Replacements in a minibinder against a Sphingomonadaceae NAD-binding protein

The target is an NAD-binding protein from Sphingomonadaceae, possibly a single domain of it.

Target sequence: MIGGAQGNLRNHVVLAGCAPVGRLVGKVLKASGVPYIAIERDVDRLRIAQREGHPVIFGDAARYGVLEAAGVEDAGVVVCLLNSEARLEELVRHVRQLNPAVPVLVSTRDDRGLRPLVKAGATHIFPESQAAGLGLAAQTFIALGVPPAEALARVRAIRVRLNPELRALRPV

Starting binder sequence: SEDEDEDGDLSPEERFLRFLMEMVKYIKLRQEMMDLADAGELTEEKFQELAKKLGRKEFKKVMKALFEKLMKAQQ

The predicted pose of the binder on its target:
């Protein structure tokens, strides 16, 4: 018998992916008193999320059973932050199987995959891959007359705030 | 105000944060509407009061669809 938070999750936010952007969303939700559960398949990102106090399920958010365990059937919003177009489409499709009406908010890379995500049932798609969106923002600042040093500082500040692990992470 | 032209003056970070705060507002208003329905107190007037607090049309649409579903269940 489980009478804890998992048994009471309804009208909560499901965060599919708990990379730096997902952890930012989780911090806002926690500070606002909104219940949520994150899903992360990367053990290192899971460990960071757990250390920061985010409720998180270990698993692949593109899998139906993981979404079911996260309570998508009773969720108020699903936020999809996966960086694979195939996984995003599969995720949205499975969410719609579990919950035909829930708002599904998708962050996607630029121009590929938008039509399949809309067909699969996405409610709102915000066009931001972390690298492409920040790069475009910097060039937009410069085109609008922001001094280049300030434009780069704004992009770096946004990048650090959204992805603090990038400062510590060495890809090699 | 409306959710299109004001976003054009904001930095990408500000747009993202505004969207997150609207999502938070929607979740809380959704709960409030569900509570009203459970108490048998949900009306068109109450729905309109809640819905006008939302600034984004995609959340207003979902809120309206939920309202209609809850009113049918209240019968």

All structures and binding outcomes here are computed predictions, not measurements.

The starting binder is the initial template. What happens when its helix 1 receives E13->Q, V24->D and R30->K?

Prediction: This candidate scores far below the template, which stays in place. No reliable complex emerges. In the template, E13 has no steady contact, V24 rests against target S32, and R30 hydrogen bonds to target N11 and touches G76. Burying an aspartate's charge where valine sat could be costly, and lysine may not reproduce arginine's bond, but the effects cannot be separated.

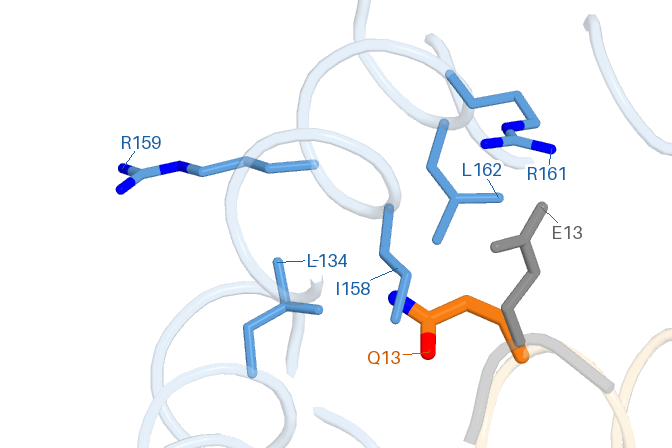
E13->Q is overlaid on the template's pose near target L134, I158 and R159, with the old side chain gray, the new one orange and target residues blue. The close-ups each come from a single predicted structure, whose polar contacts are dashed; only those that persist from model to model count as bonds in the text.

How does a candidate with F19->L, Y26->W and R30->A in helix 1 compare?

Prediction: It is expected to bind more weakly and is set aside. L19 keeps phenylalanine's target partners, L105, H124 and F126. W26 trades packing on target V77 and P103 for a hydrogen bond to the G76 backbone, while A30 cannot form arginine's bond to target N11. The binder shifts, and its F16 and L20 lose hydrophobic contacts with target V21, L24 and V25. These losses plausibly outweigh the gains.

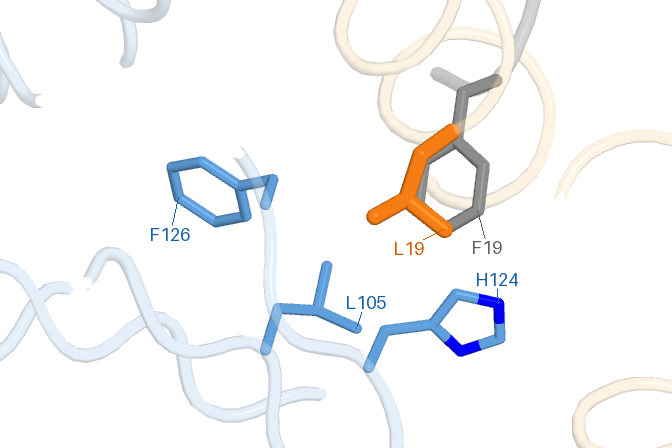
F19->L is shown with target L105, H124 and F126.

What follows from F19->Y, V24->I and I27->M, also in helix 1?

Prediction: The combination is expected to enhance affinity and becomes the template. Y19 retains target L105, H124 and F126. The larger I24 reaches beyond target S32 to L29 and V34. M27 keeps isoleucine's backbone hydrogen bond to target N11 and its packing on V13, V34, G76 and V77, and adds packing on N11 and H12. As the pose shifts, binder Y26 bonds to the target's G76 backbone but leaves P103. Fuller nonpolar packing may explain the gain, though no single replacement can take the credit.

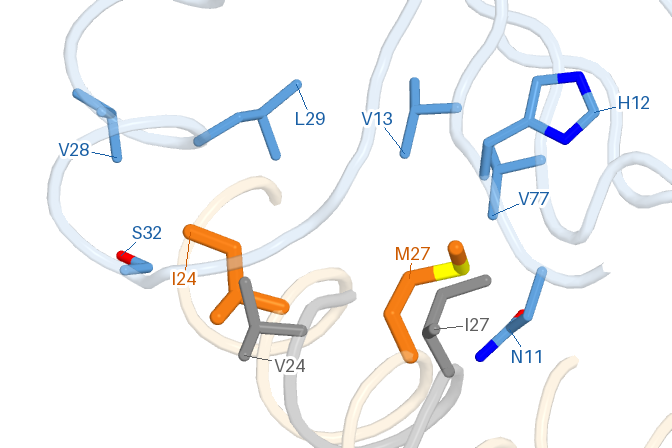
I27->M and V24->I are shown with target N11, H12, V13, L29, S32 and V77.

What is the effect of V62->G in the binder's helix 3?

Prediction: The candidate is predicted to bind much more tightly and takes over as the template. V62 packed on target P103, whereas glycine makes no steady contact. Binder Y26 now returns to P103, and salt bridges form from binder E14 to target R156 and from binder K69 to target D74, although a little helix 1 packing is lost. Glycine usually destabilizes a helix, so the benefit may come from removing bulk that kept the binder from settling against the target.

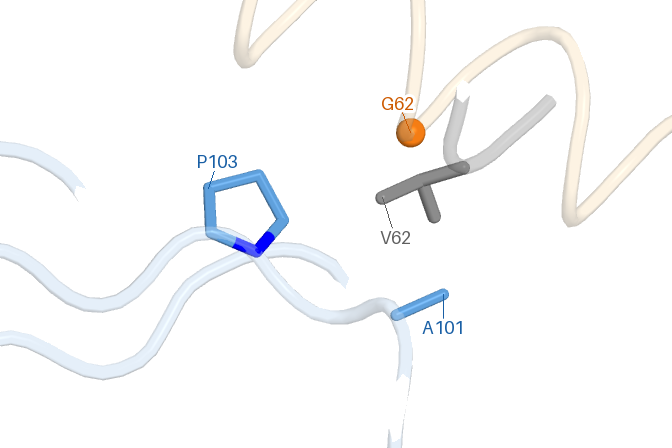
V62->G is shown with target A101 and P103.

With Y19, I24, M27 and G62 carried forward, how does M23->I in helix 1 fare?

Prediction: It is predicted to be harmless, with no clear gain, so M23 stays. Both side chains pack on target V77, suggesting that either medium-sized hydrophobic residue serves. Elsewhere, binder L17 gains target L134, while binder Y26 loses its hydrogen bond to the G76 backbone.

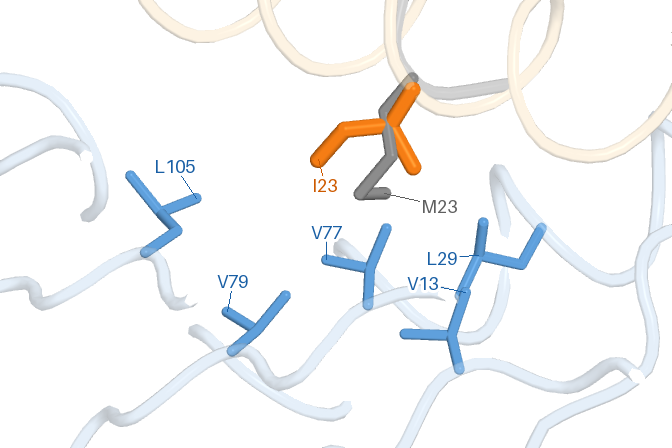
M23->I is shown with target V13, L29, V77, V79 and L105.

What do M21->L, Y26->R and R30->L do in helix 1?

Prediction: Together they are expected to reduce affinity sharply, and none is kept. The candidate has no dependable pose. In the template, M21 touches target P148, Y26 lies on target V77 and P103 and bonds to the G76 backbone, and R30 bonds to target N11. Arginine at 26 brings charge to a nonpolar patch, and leucine at 30 has no side-chain hydrogen bond donor. Either mismatch could contribute.

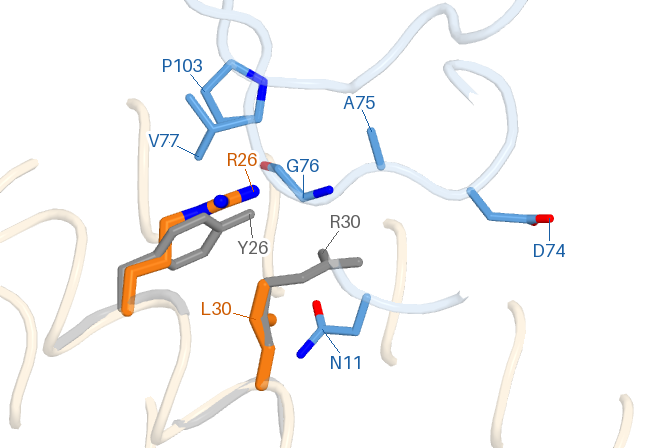
Y26->R and R30->L are overlaid on the template's pose near target N11, G76, V77 and P103.

How does S11->Y, in the loop before helix 1, affect the binder?

Prediction: This candidate scores about level with the template and is not adopted. Serine only grazes target R159, and tyrosine finds no steady partner. The pose shifts, breaking the contact of binder P12 with target Q130 and the salt bridge of binder E14 with target R156. That bridge therefore seems dispensable.

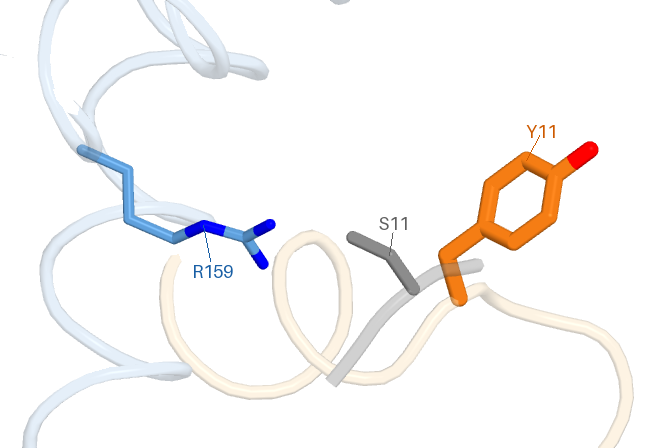
S11->Y is shown with target R159.

What comes of E58->D in helix 3?

Prediction: Affinity is expected to stay about the same, and the template keeps E58. Glutamate touches target P103, and the shorter aspartate touches both P103 and T123. Neither forms a salt bridge here, which may be why the reach of the acidic group matters little.

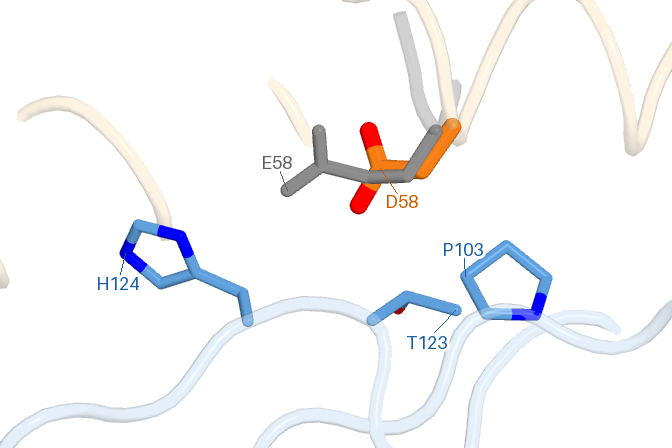
E58->D is shown with target P103, T123 and H124.

Where do P12->Q, L20->F and M23->F in helix 1 leave the binder?

Prediction: The candidate is predicted to bind far more weakly, so the template stands. Position 12 moves from target Q130 to E128, and position 20 from target V25 to F126 and L136. F23 spreads beyond target V77 to V13, L29, V79 and L105. Meanwhile, binder F16 loses target V25 and Q130. The added rings may be too bulky for the helix to sit as before, so touching more residues need not mean a better fit.

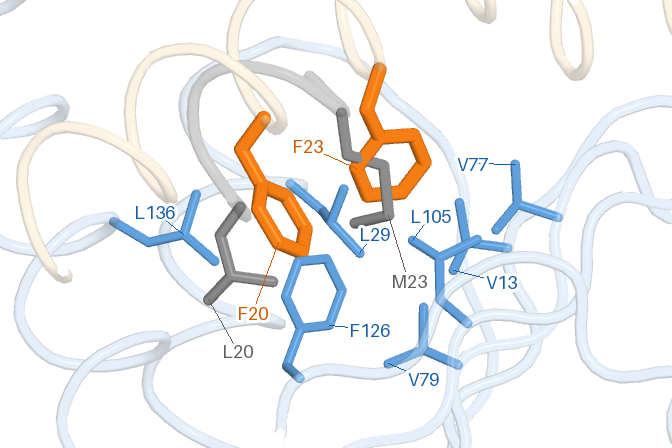
M23->F and L20->F are shown with target V13, L29, V77, V79, L105, F126 and L136.

What about F16->Y, L17->N and Y19->F in helix 1?

Prediction: This set is predicted to be very harmful and is dropped. F16 nestles among target V25, F126, Q130, A131 and L134, but Y16 retains only F126 in a shifted pose. L17 packs on target A151 and L152, whereas N17 has no steady contact. F19 keeps tyrosine's partners. The likelier cause is thus the added polarity at 16 and 17, where the binder meets largely nonpolar surface.

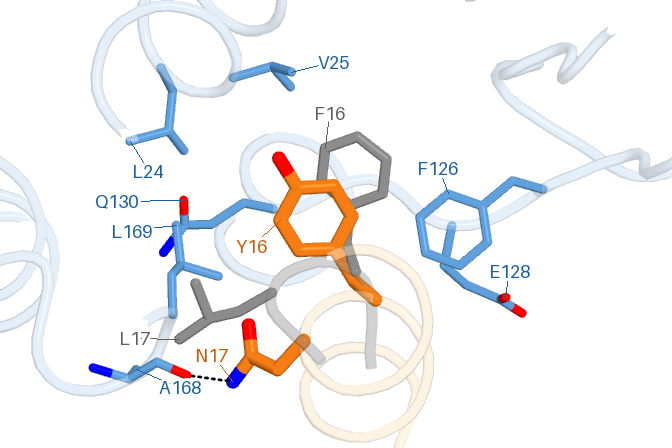
F16->Y and L17->N are shown with target L24, V25, F126, E128 and Q130.

What does L10->Y do in the loop before helix 1?

Prediction: It is expected to be neutral, and L10 remains. Leucine merely brushes target R156, and tyrosine makes no lasting contact. Binder F16 loses target V25 without apparent cost. This loop position seems to lie outside the working interface.

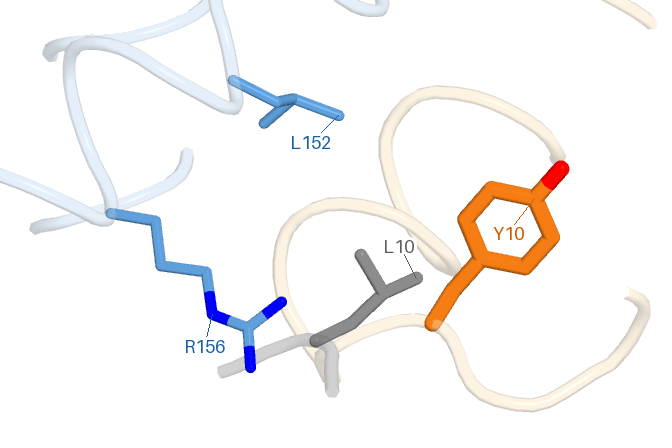
L10->Y is shown with target L152 and R156.

How does K69->R in helix 3 compare with the template?

Prediction: The two score about equally, so K69 is retained. Lysine's salt bridge with target D74 gives way to a hydrogen bond from arginine to the backbone of target E73, and binder F16 loses target L134. One polar contact may substitute for the other, or neither may contribute much.

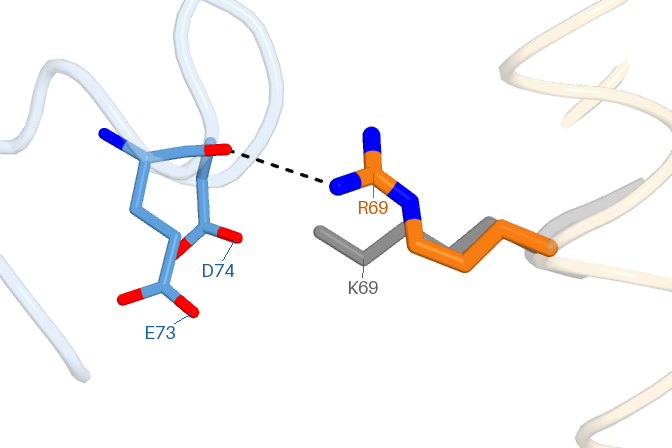
K69->R is shown with target E73 and D74.

What is expected of R15->S in helix 1?

Prediction: The replacement is predicted to be harmless but no help, and it is not carried forward. Arginine only skims target F126 and Q130, and serine skims F126, so the long charged side chain appears unnecessary. Binder F16 also loses target V25, Q130 and L134, and the contacts do not explain why this costs so little.

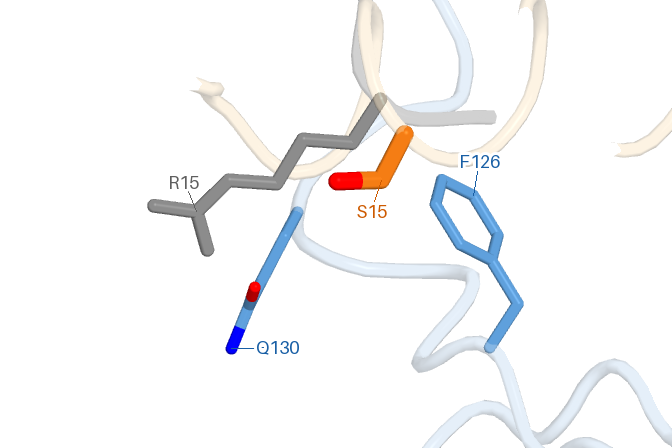
R15->S is shown with target F126 and Q130.

How do P12->A, F16->S and L17->M in helix 1 turn out?

Prediction: The candidate scores far below the template and is discarded. A12 loses proline's contact with target Q130. S16 touches only target F126 and A132, and M17 moves from target A151 and L152 to G135, A138 and Q139. In the shifted pose, binder L20 finds new partners, but binder E14 and M21 leave target R156 and P148. Exchanging a large ring for serine plausibly removes an anchor, although that change is not isolated.

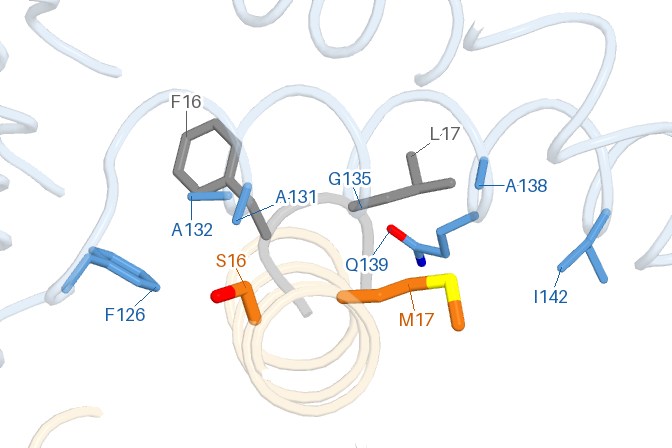
F16->S and L17->M are shown with target F126, A131, A132, G135, A138 and Q139.

What happens with Y19->L alone in helix 1?

Prediction: The candidate is expected to bind about as tightly as the template, which keeps Y19. Leucine packs on the same target residues, L105, H124 and F126, so this patch appears to need hydrophobic bulk more than a ring. It also suggests that the earlier decline with F19->L came from the accompanying replacements, though the template differed then.

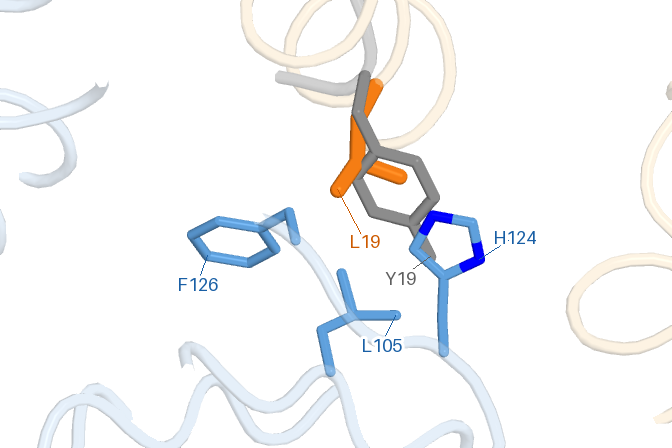
Y19->L is shown with target L105, H124 and F126.

What results from P12->Q, E13->I and L20->D in helix 1?

Prediction: They are expected to reduce affinity greatly, and the template is unchanged. The complex cannot be modelled with confidence. In the template, P12 touches target Q130, E13 touches target G133, and L20 packs on target V25. A carboxylate facing that valine is a likely problem, since it gives up water without gaining a partner, but the other replacements may contribute.

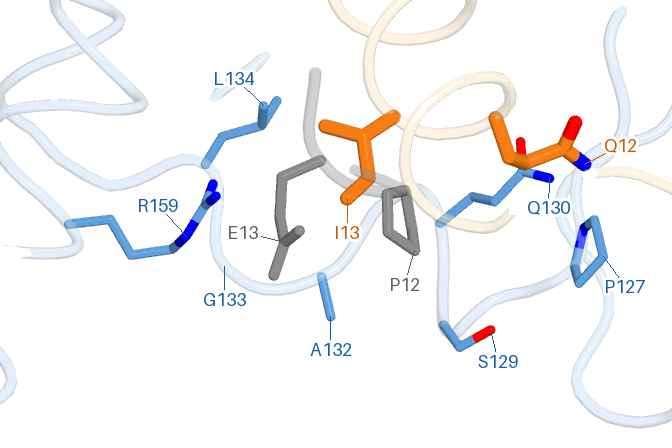
E13->I and P12->Q are overlaid on the template's pose near target S129, Q130, G133 and L134.

How does the binder respond to F16->M, L17->M and R30->N in helix 1?

Prediction: It is predicted to bind much more weakly, so these are not adopted. The binder takes a different pose. M16 abandons the site around target F126 for L9, M17 loses target A151 and L152, and N30 only grazes target Q50 instead of bonding to N11. Methionine is hydrophobic but flexible, and asparagine is much shorter than arginine, so the helix may lose its hold at both ends.

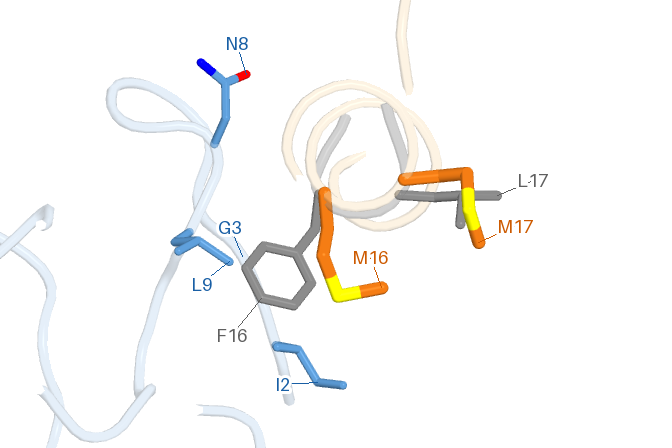
F16->M and L17->M are shown with the old binder overlaid on the new pose, near target I2, G3, N8 and L9.

What is the effect of M27->N in helix 1?

Prediction: This replacement alone is predicted to be very harmful, and M27 stays. No credible pose is found. Methionine packs among target N11, H12, V13, V34 and G76, and its backbone bonds to N11. Asparagine could offer the same backbone, so the loss probably reflects a short polar side chain in a partly hydrophobic pocket that accepts isoleucine or methionine.

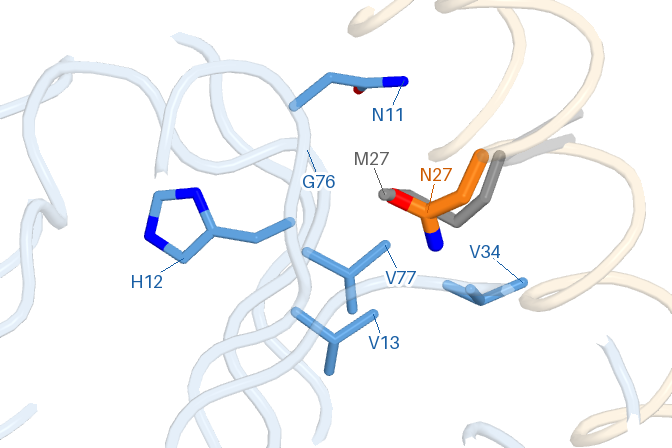
M27->N is overlaid on the template's pose near target N11, H12, V13, V34, G76 and V77.

The best design overall carries F19->Y, V24->I, I27->M and V62->G. It scores far above the starting binder, and its interface is predicted with confidence.

Final binder sequence: SEDEDEDGDLSPEERFLRYLMEMIKYMKLRQEMMDLADAGELTEEKFQELAKKLGRKEFKKGMKALFEKLMKAQQ

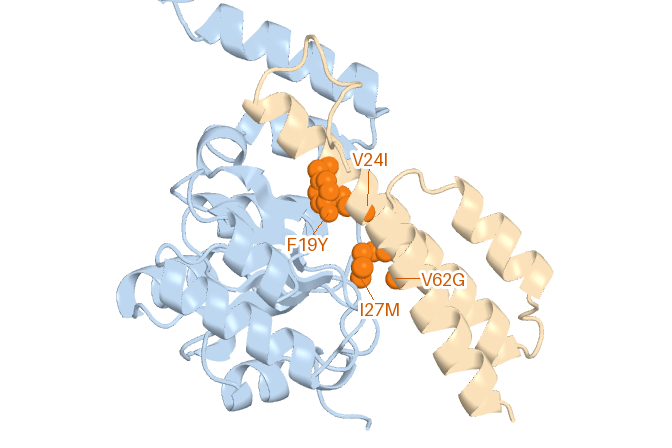
The whole final complex is shown with the target pale blue, the binder pale orange and the side chains that differ from the start as orange spheres.

The predictions favor a binder whose helix 1 lays a hydrophobic face along this target. The clearest requirement is at binder position 27, where methionine or isoleucine fits against target V13 and V34 and asparagine does not. Position 19 accepts tyrosine or leucine against target L105, H124 and F126, and position 23 accepts methionine or isoleucine against target V77. In helix 3, glycine is strongly favored over valine at 62, beside target P103.

Evidence from combined replacements also favors keeping F16 by target F126, L17 by target A151 and L152, L20 by target V25, and I24 by target S32 and V34. The same holds for Y26 on target V77 and P103, and for R30 as a hydrogen bond donor to target N11. The predictions argue against charged or small polar residues on the hydrophobic face, and against adding rings at 20 and 23 together. Binder positions 10, 11, 15, 58 and 69 tolerate the replacements tried but show no predicted gain from them.